# Interface mutations in a nanobody designed against an FBA_2 domain-containing protein

## The starting design

The starting design is a 112-residue nanobody (VHH) that sits on a patch formed mostly by loops of an FBA_2 domain-containing protein from *Caenorhabditis tropicalis*. All structures and binding changes described here are computational predictions, not experimental observations.

Target sequence: MEKVTIYASTLDRHEIDYDFIKNFKVLVIEGVTELTIPIIQNLQNQIVHFQLYLNDFLQNPDFIVLIKNWVAKSKPIGSCFTFLCFEDESGLITILNRVRDQIEGAVAGDKCVNIPMSNSTVLKVSYEECTEIKSLIKMTVVPL

Starting nanobody sequence: EVQLVESGGGLVQAGGSLRLSCVASGIDVRLSLVAWYRQPPGNERDWVATIFRGKTRYADSVKGRFTVSRDNAKNTLYLQMNSLEPEDTATYYCWDDYTDIWGQGTLVTVSS

Residues are numbered sequentially along each chain, without an antibody numbering scheme. The binder's L33 (CDR1) and F52 (CDR2) rest against target Y53 and F86, and CDR2 residues T50, K55 and R57 also surround F86. Target I133 meets binder L33, Y37, W47 and W95. Three salt bridges join binder R53 to target E34, binder K55 to target E87, and binder D97 (CDR3) to target K134. Binder L31 and Y98 both lie against target V32.

Each variant is compared with the parent sequence, meaning the best design at that point.

## CDR2 against target E34 and F86

The variant with R to E at position 53 is predicted to bind the target worse and is dropped. In the parent sequence, this arginine forms a salt bridge with target E34 and a hydrogen bond to the backbone of target V32. Glutamate makes neither and sits near target D56, so repulsion probably adds to the loss. New contacts from binder R57 to the target I133 backbone and from binder Y98 to target G31 do not compensate.

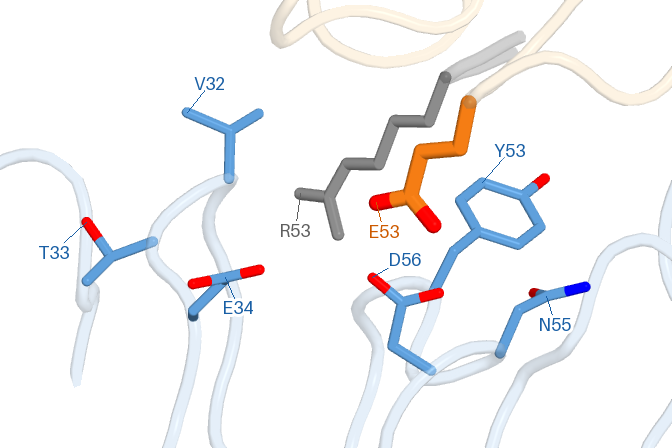
R to E at binder position 53, with the old side chain in gray, the new one in orange, and target residues including V32, E34 and D56 in blue. Dashes in these pictures mark polar contacts in a single prediction; the text counts only contacts that most of the models share.

For R to K at position 53, the predicted outcome is essentially no change in affinity, and the parent sequence stays. Lysine retains the salt bridge with target E34 but gives up the backbone hydrogen bond. This suggests that the positive charge matters more than that bond.

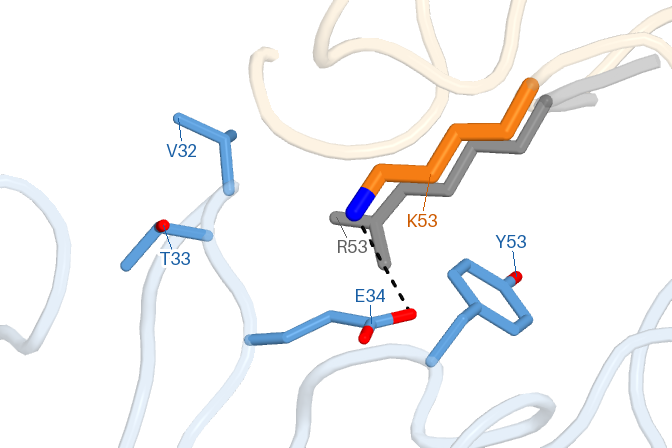
R to K at binder position 53, beside target V32, T33, E34 and Y53.

A mutation is made nearby in CDR2: T to Q at position 50. The computed outcome for binding is a steep decline, and threonine stays. The short threonine lies against target F86, whereas the variant cannot be placed reliably on the target. Glutamine may be too long and polar for this space.

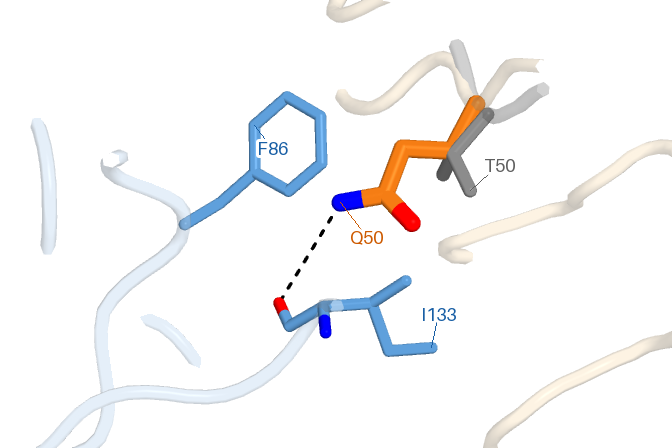
T to Q at binder position 50, with target F86 and I133.

F to E at position 52 is predicted to be strongly unfavorable for binding and is not kept. Phenylalanine contacts the rings of target Y53 and F86, and with glutamate no dependable binding mode emerges. A likely reason is the cost of burying a charge against two aromatic side chains.

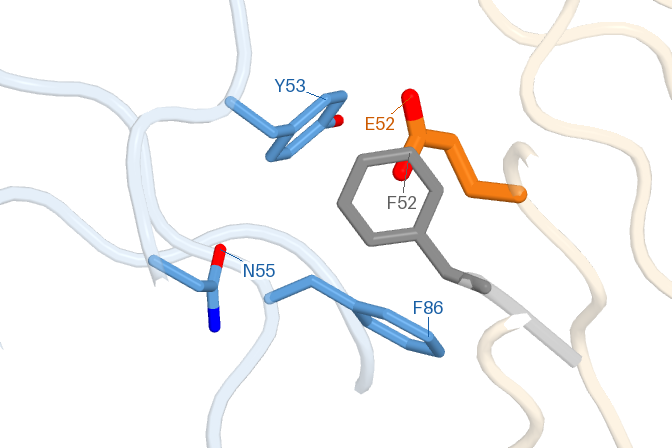
F to E at binder position 52, with target Y53, N55 and F86.

## The three CDRs across target V32, Y53 and I133

The variant combining A to S at position 35, K to N at position 55 and Y to N at position 98 is predicted to bind worse and is dropped. In CDR1, serine only grazes target I133, as alanine does. Binder N55 still touches target F86 but lacks the salt bridge to E87. In CDR3, N98 keeps target V32 while losing the tyrosine's packing with Y7 and E30 and its hydrogen bond to E30. Binder Y37 also leaves target I133. Any of these losses could contribute.

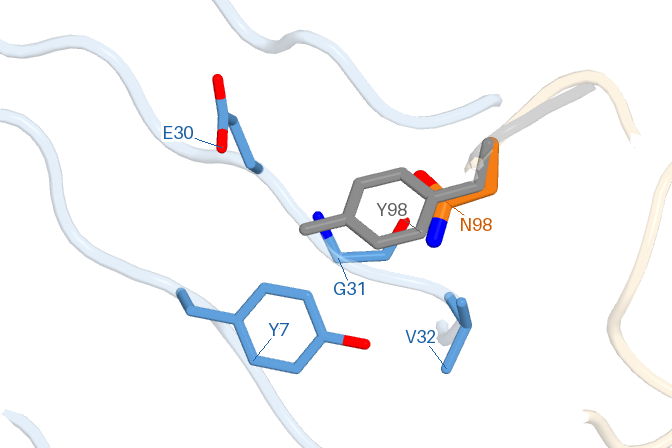
Y to N at binder position 98, with target Y7, E30, G31 and V32.

For L to D at position 33, T to S at position 50 and Y to T at position 98 together, the prediction is a large loss of affinity, and none is retained. The parent residues cover target Y53, F86 and I133 as well as the patch around V32. The variant's placement is uncertain, so its contacts are unknown. Aspartate in the leucine's hydrophobic surroundings is a plausible cause, though it is not tested alone.

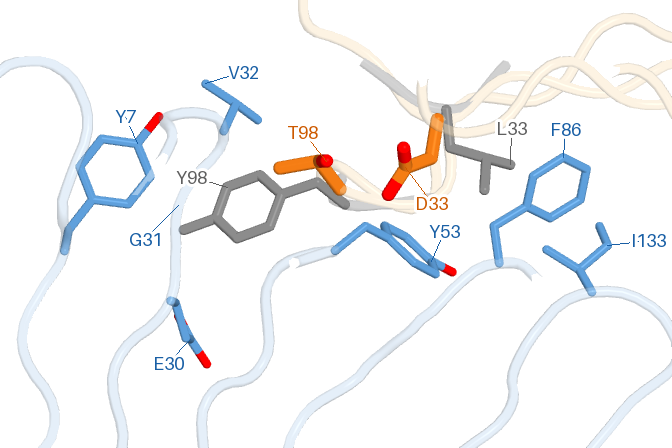
L to D at binder position 33 and Y to T at position 98, overlaid on the parent's pose near target V32, Y53, F86 and I133.

A single mutation is made in CDR1: L to I at position 33. The modelled outcome for binding is a decline, so leucine remains. Both isomers touch target Y53, F86 and I133, and the contacts do not explain the difference. Isoleucine branches closer to the backbone and may fit less comfortably.

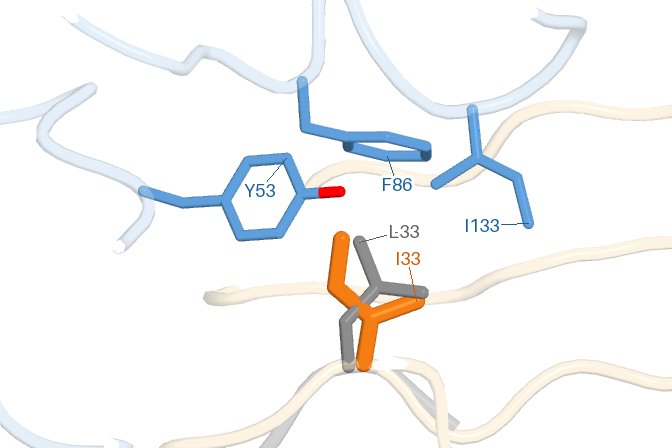
L to I at binder position 33, among target Y53, F86 and I133.

The combination of L to Y at position 31, A to Y at position 35 and Y to E at position 98 is computed to be highly unfavorable and is discarded. In the parent sequence, L31 and Y98 share target V32, while A35 lies just within reach of target I133. No trustworthy complex is obtained for the variant. Added bulk in CDR1 could crowd the interface, and glutamate could repel target E30, but these effects cannot be separated.

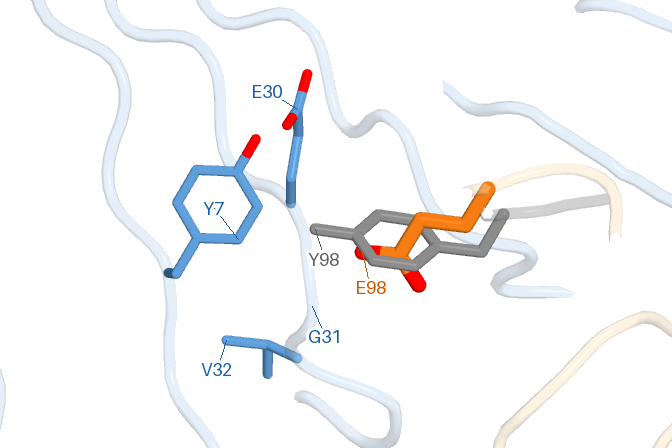
Y to E at binder position 98, with target Y7, E30, G31 and V32.

The variant carrying L to D at position 33, R to P at position 57 and Y to D at position 98 is expected to bind far worse and is dropped. It has no well-defined position on the target. The parent's R57 lies along target F86 and D88 and donates a hydrogen bond to the E132 backbone. Proline cannot donate that bond, and the aspartates replace two packing side chains with charges, so several causes are possible.

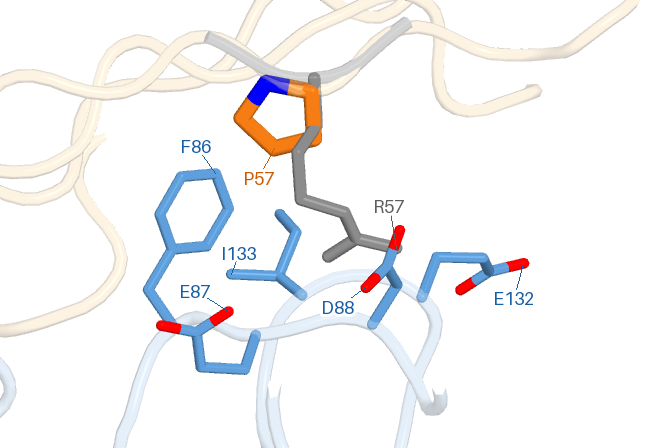
R to P at binder position 57, overlaid on the parent's pose beside target F86, D88 and E132.

## The aromatic patch and its charged rim

For R to L at position 53, the predicted outcome is a loss of affinity, and arginine stays. Leucine touches target N55 in place of the arginine's bonds to E34 and V32, and binder D97 stops packing against target Y53. Because a neutral residue also fares worse, removing the positive charge appears costly even without repulsion.

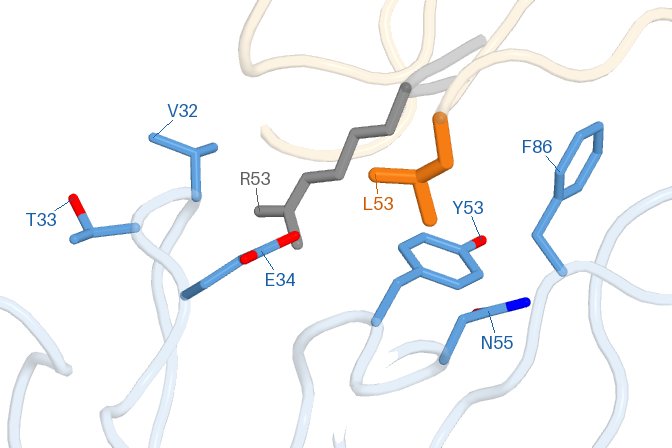
R to L at binder position 53, near target V32, E34, Y53 and N55.

The neighboring residue is mutated: F to L at position 52. The computed outcome for binding is an improvement, and this variant becomes the parent sequence. Leucine contacts target Y53 and F86 just as phenylalanine does, and binder Y98 gains a contact with target G31. That contact also appears with glutamate at binder position 53, so it is not a sufficient explanation. The smaller, still hydrophobic side chain may fit the two rings better.

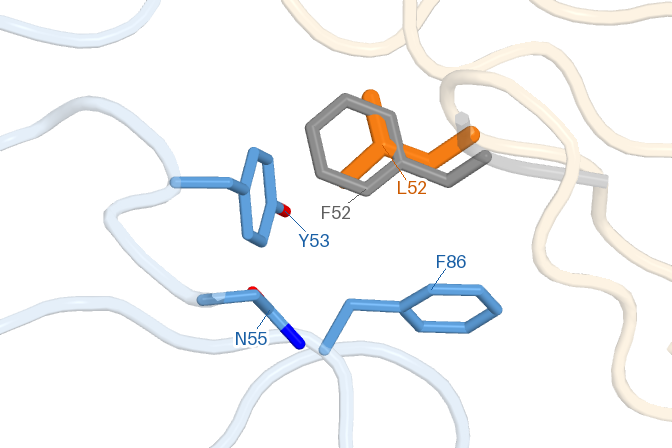
F to L at binder position 52, with target Y53, N55 and F86.

R to E at position 57 is predicted to be strongly unfavorable and is rejected. In the new parent sequence, arginine runs along target F86, E87 and D88 and hydrogen bonds to the E132 backbone. Glutamate keeps only the F86 contact and brings a negative charge close to D88, which probably repels it. Elsewhere, binder R53 gains packing with target E34, and binder Y37 loses target I133.

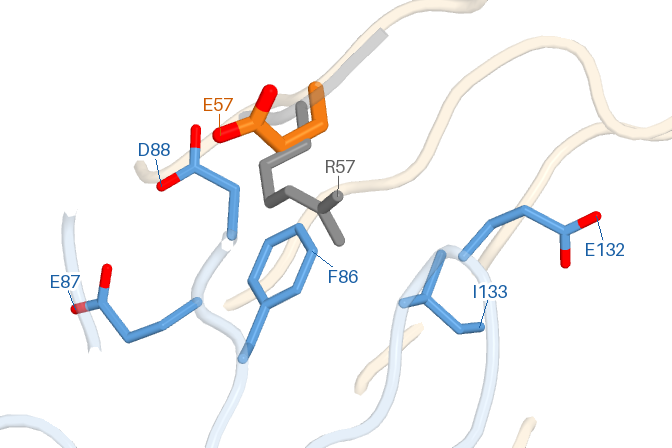
R to E at binder position 57, with target F86, E87, D88 and E132.

The variant with K to I at position 55 is predicted to bind less well and is dropped. Isoleucine preserves the contact with target F86 but cannot form the lysine's salt bridge to E87. The earlier variant with asparagine here lacks the same bridge, and this single mutation gives more direct evidence that the charge pair contributes.

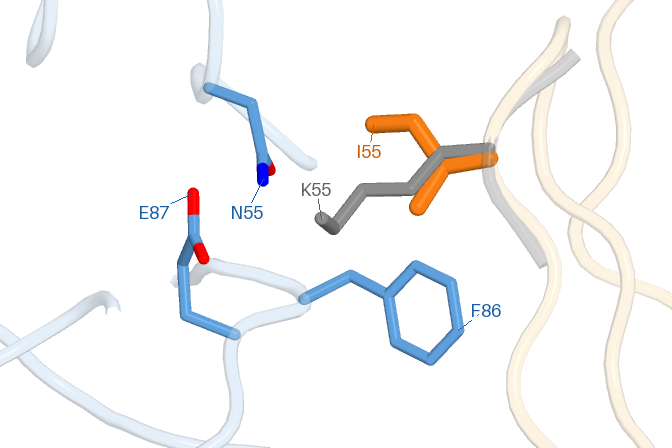
K to I at binder position 55, with target N55, F86 and E87.

For T to V at position 50, L to V at position 52 and R to K at position 57, the predicted outcome is a large loss of affinity, leaving the parent sequence unchanged. All three parent residues touch target F86, and the variant has no reliable docked arrangement. Each mutation is chemically modest, but together they may disturb the fit around that ring.

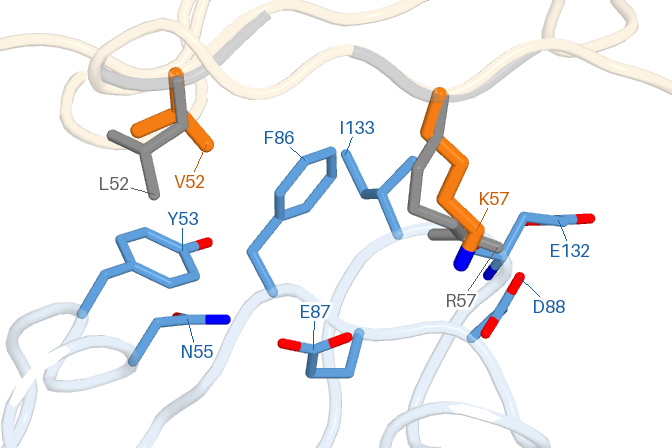
R to K at binder position 57 and L to V at position 52, near target Y53, F86, D88 and E132.

Three mutations are made together: T to A at position 50, R to M at position 57 and D to E at position 97. The modelled outcome for binding is an improvement, and all three pass into the parent sequence. Alanine keeps the threonine's contacts with target F86 and I133. Methionine loses the hydrogen bond to the target E132 backbone, but still lies along F86, E87 and D88 and also reaches I133. Glutamate retains the salt bridge with target K134 and the packing against Y53, without the aspartate's hydrogen bond to that tyrosine. Binder Y37 no longer meets target I133. Better nonpolar packing may outweigh the lost hydrogen bonds, although no single mutation can be credited.

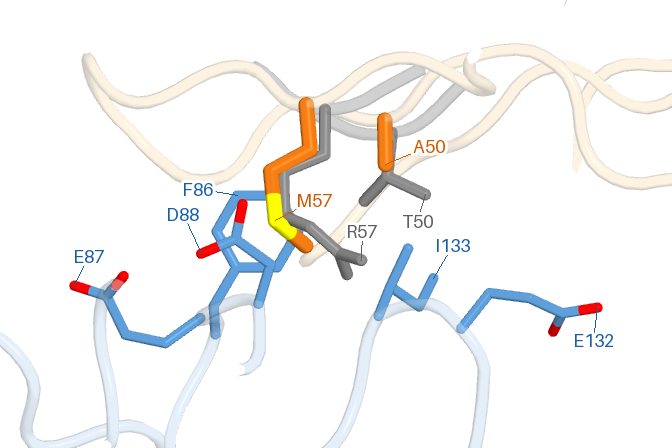
R to M at binder position 57 and T to A at position 50, with target F86, E87, D88 and I133.

R to Y at position 53 is computed to be unfavorable for binding and is not adopted. In this parent sequence, arginine pairs with target E34 and hydrogen bonds to the backbone at target V32 and Y53. The binder's new tyrosine instead makes a hydrogen bond to target T33, which apparently cannot replace the charge pair.

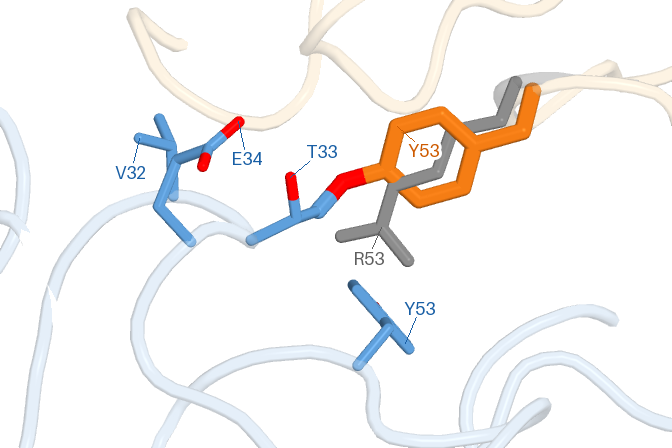
R to Y at binder position 53, beside target V32, T33, E34 and Y53.

## The interface as a whole

The best design carries T to A at position 50, F to L at position 52, R to M at position 57 and D to E at position 97. It is predicted to bind far better than the starting design, and its interface is modelled with confidence.

Final sequence: EVQLVESGGGLVQAGGSLRLSCVASGIDVRLSLVAWYRQPPGNERDWVAAILRGKTMYADSVKGRFTVSRDNAKNTLYLQMNSLEPEDTATYYCWDEYTDIWGQGTLVTVSS

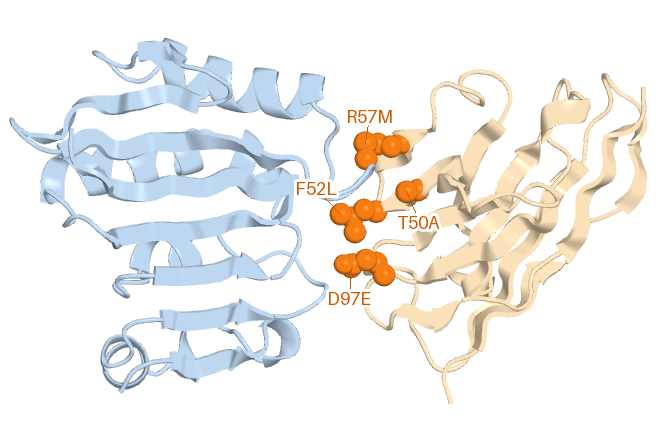
The final complex, with the target in pale blue, the binder in pale orange and the side chains that differ from the start as orange spheres.

The predictions favor a closely fitted nonpolar surface over target Y53, F86 and I133. Leucine is preferred to isoleucine at binder position 33 and to phenylalanine at position 52. A small alanine at position 50 and a flexible methionine at position 57 suit this surface too, though they are tested only together and alongside E97. Binder W47 adds contacts with target E132 and I133, while binder L31 and Y98 cover target V32, but their individual contributions are untested.

Around that center, the predictions favor complementary charges: arginine or lysine at binder position 53 for target E34, and lysine at position 55 for target E87. The best design also retains an acidic residue at position 97 for target K134. The predictions argue against glutamate at binder positions 52, 53 and 57, glutamine at position 50, and uncharged replacements at positions 53 and 55.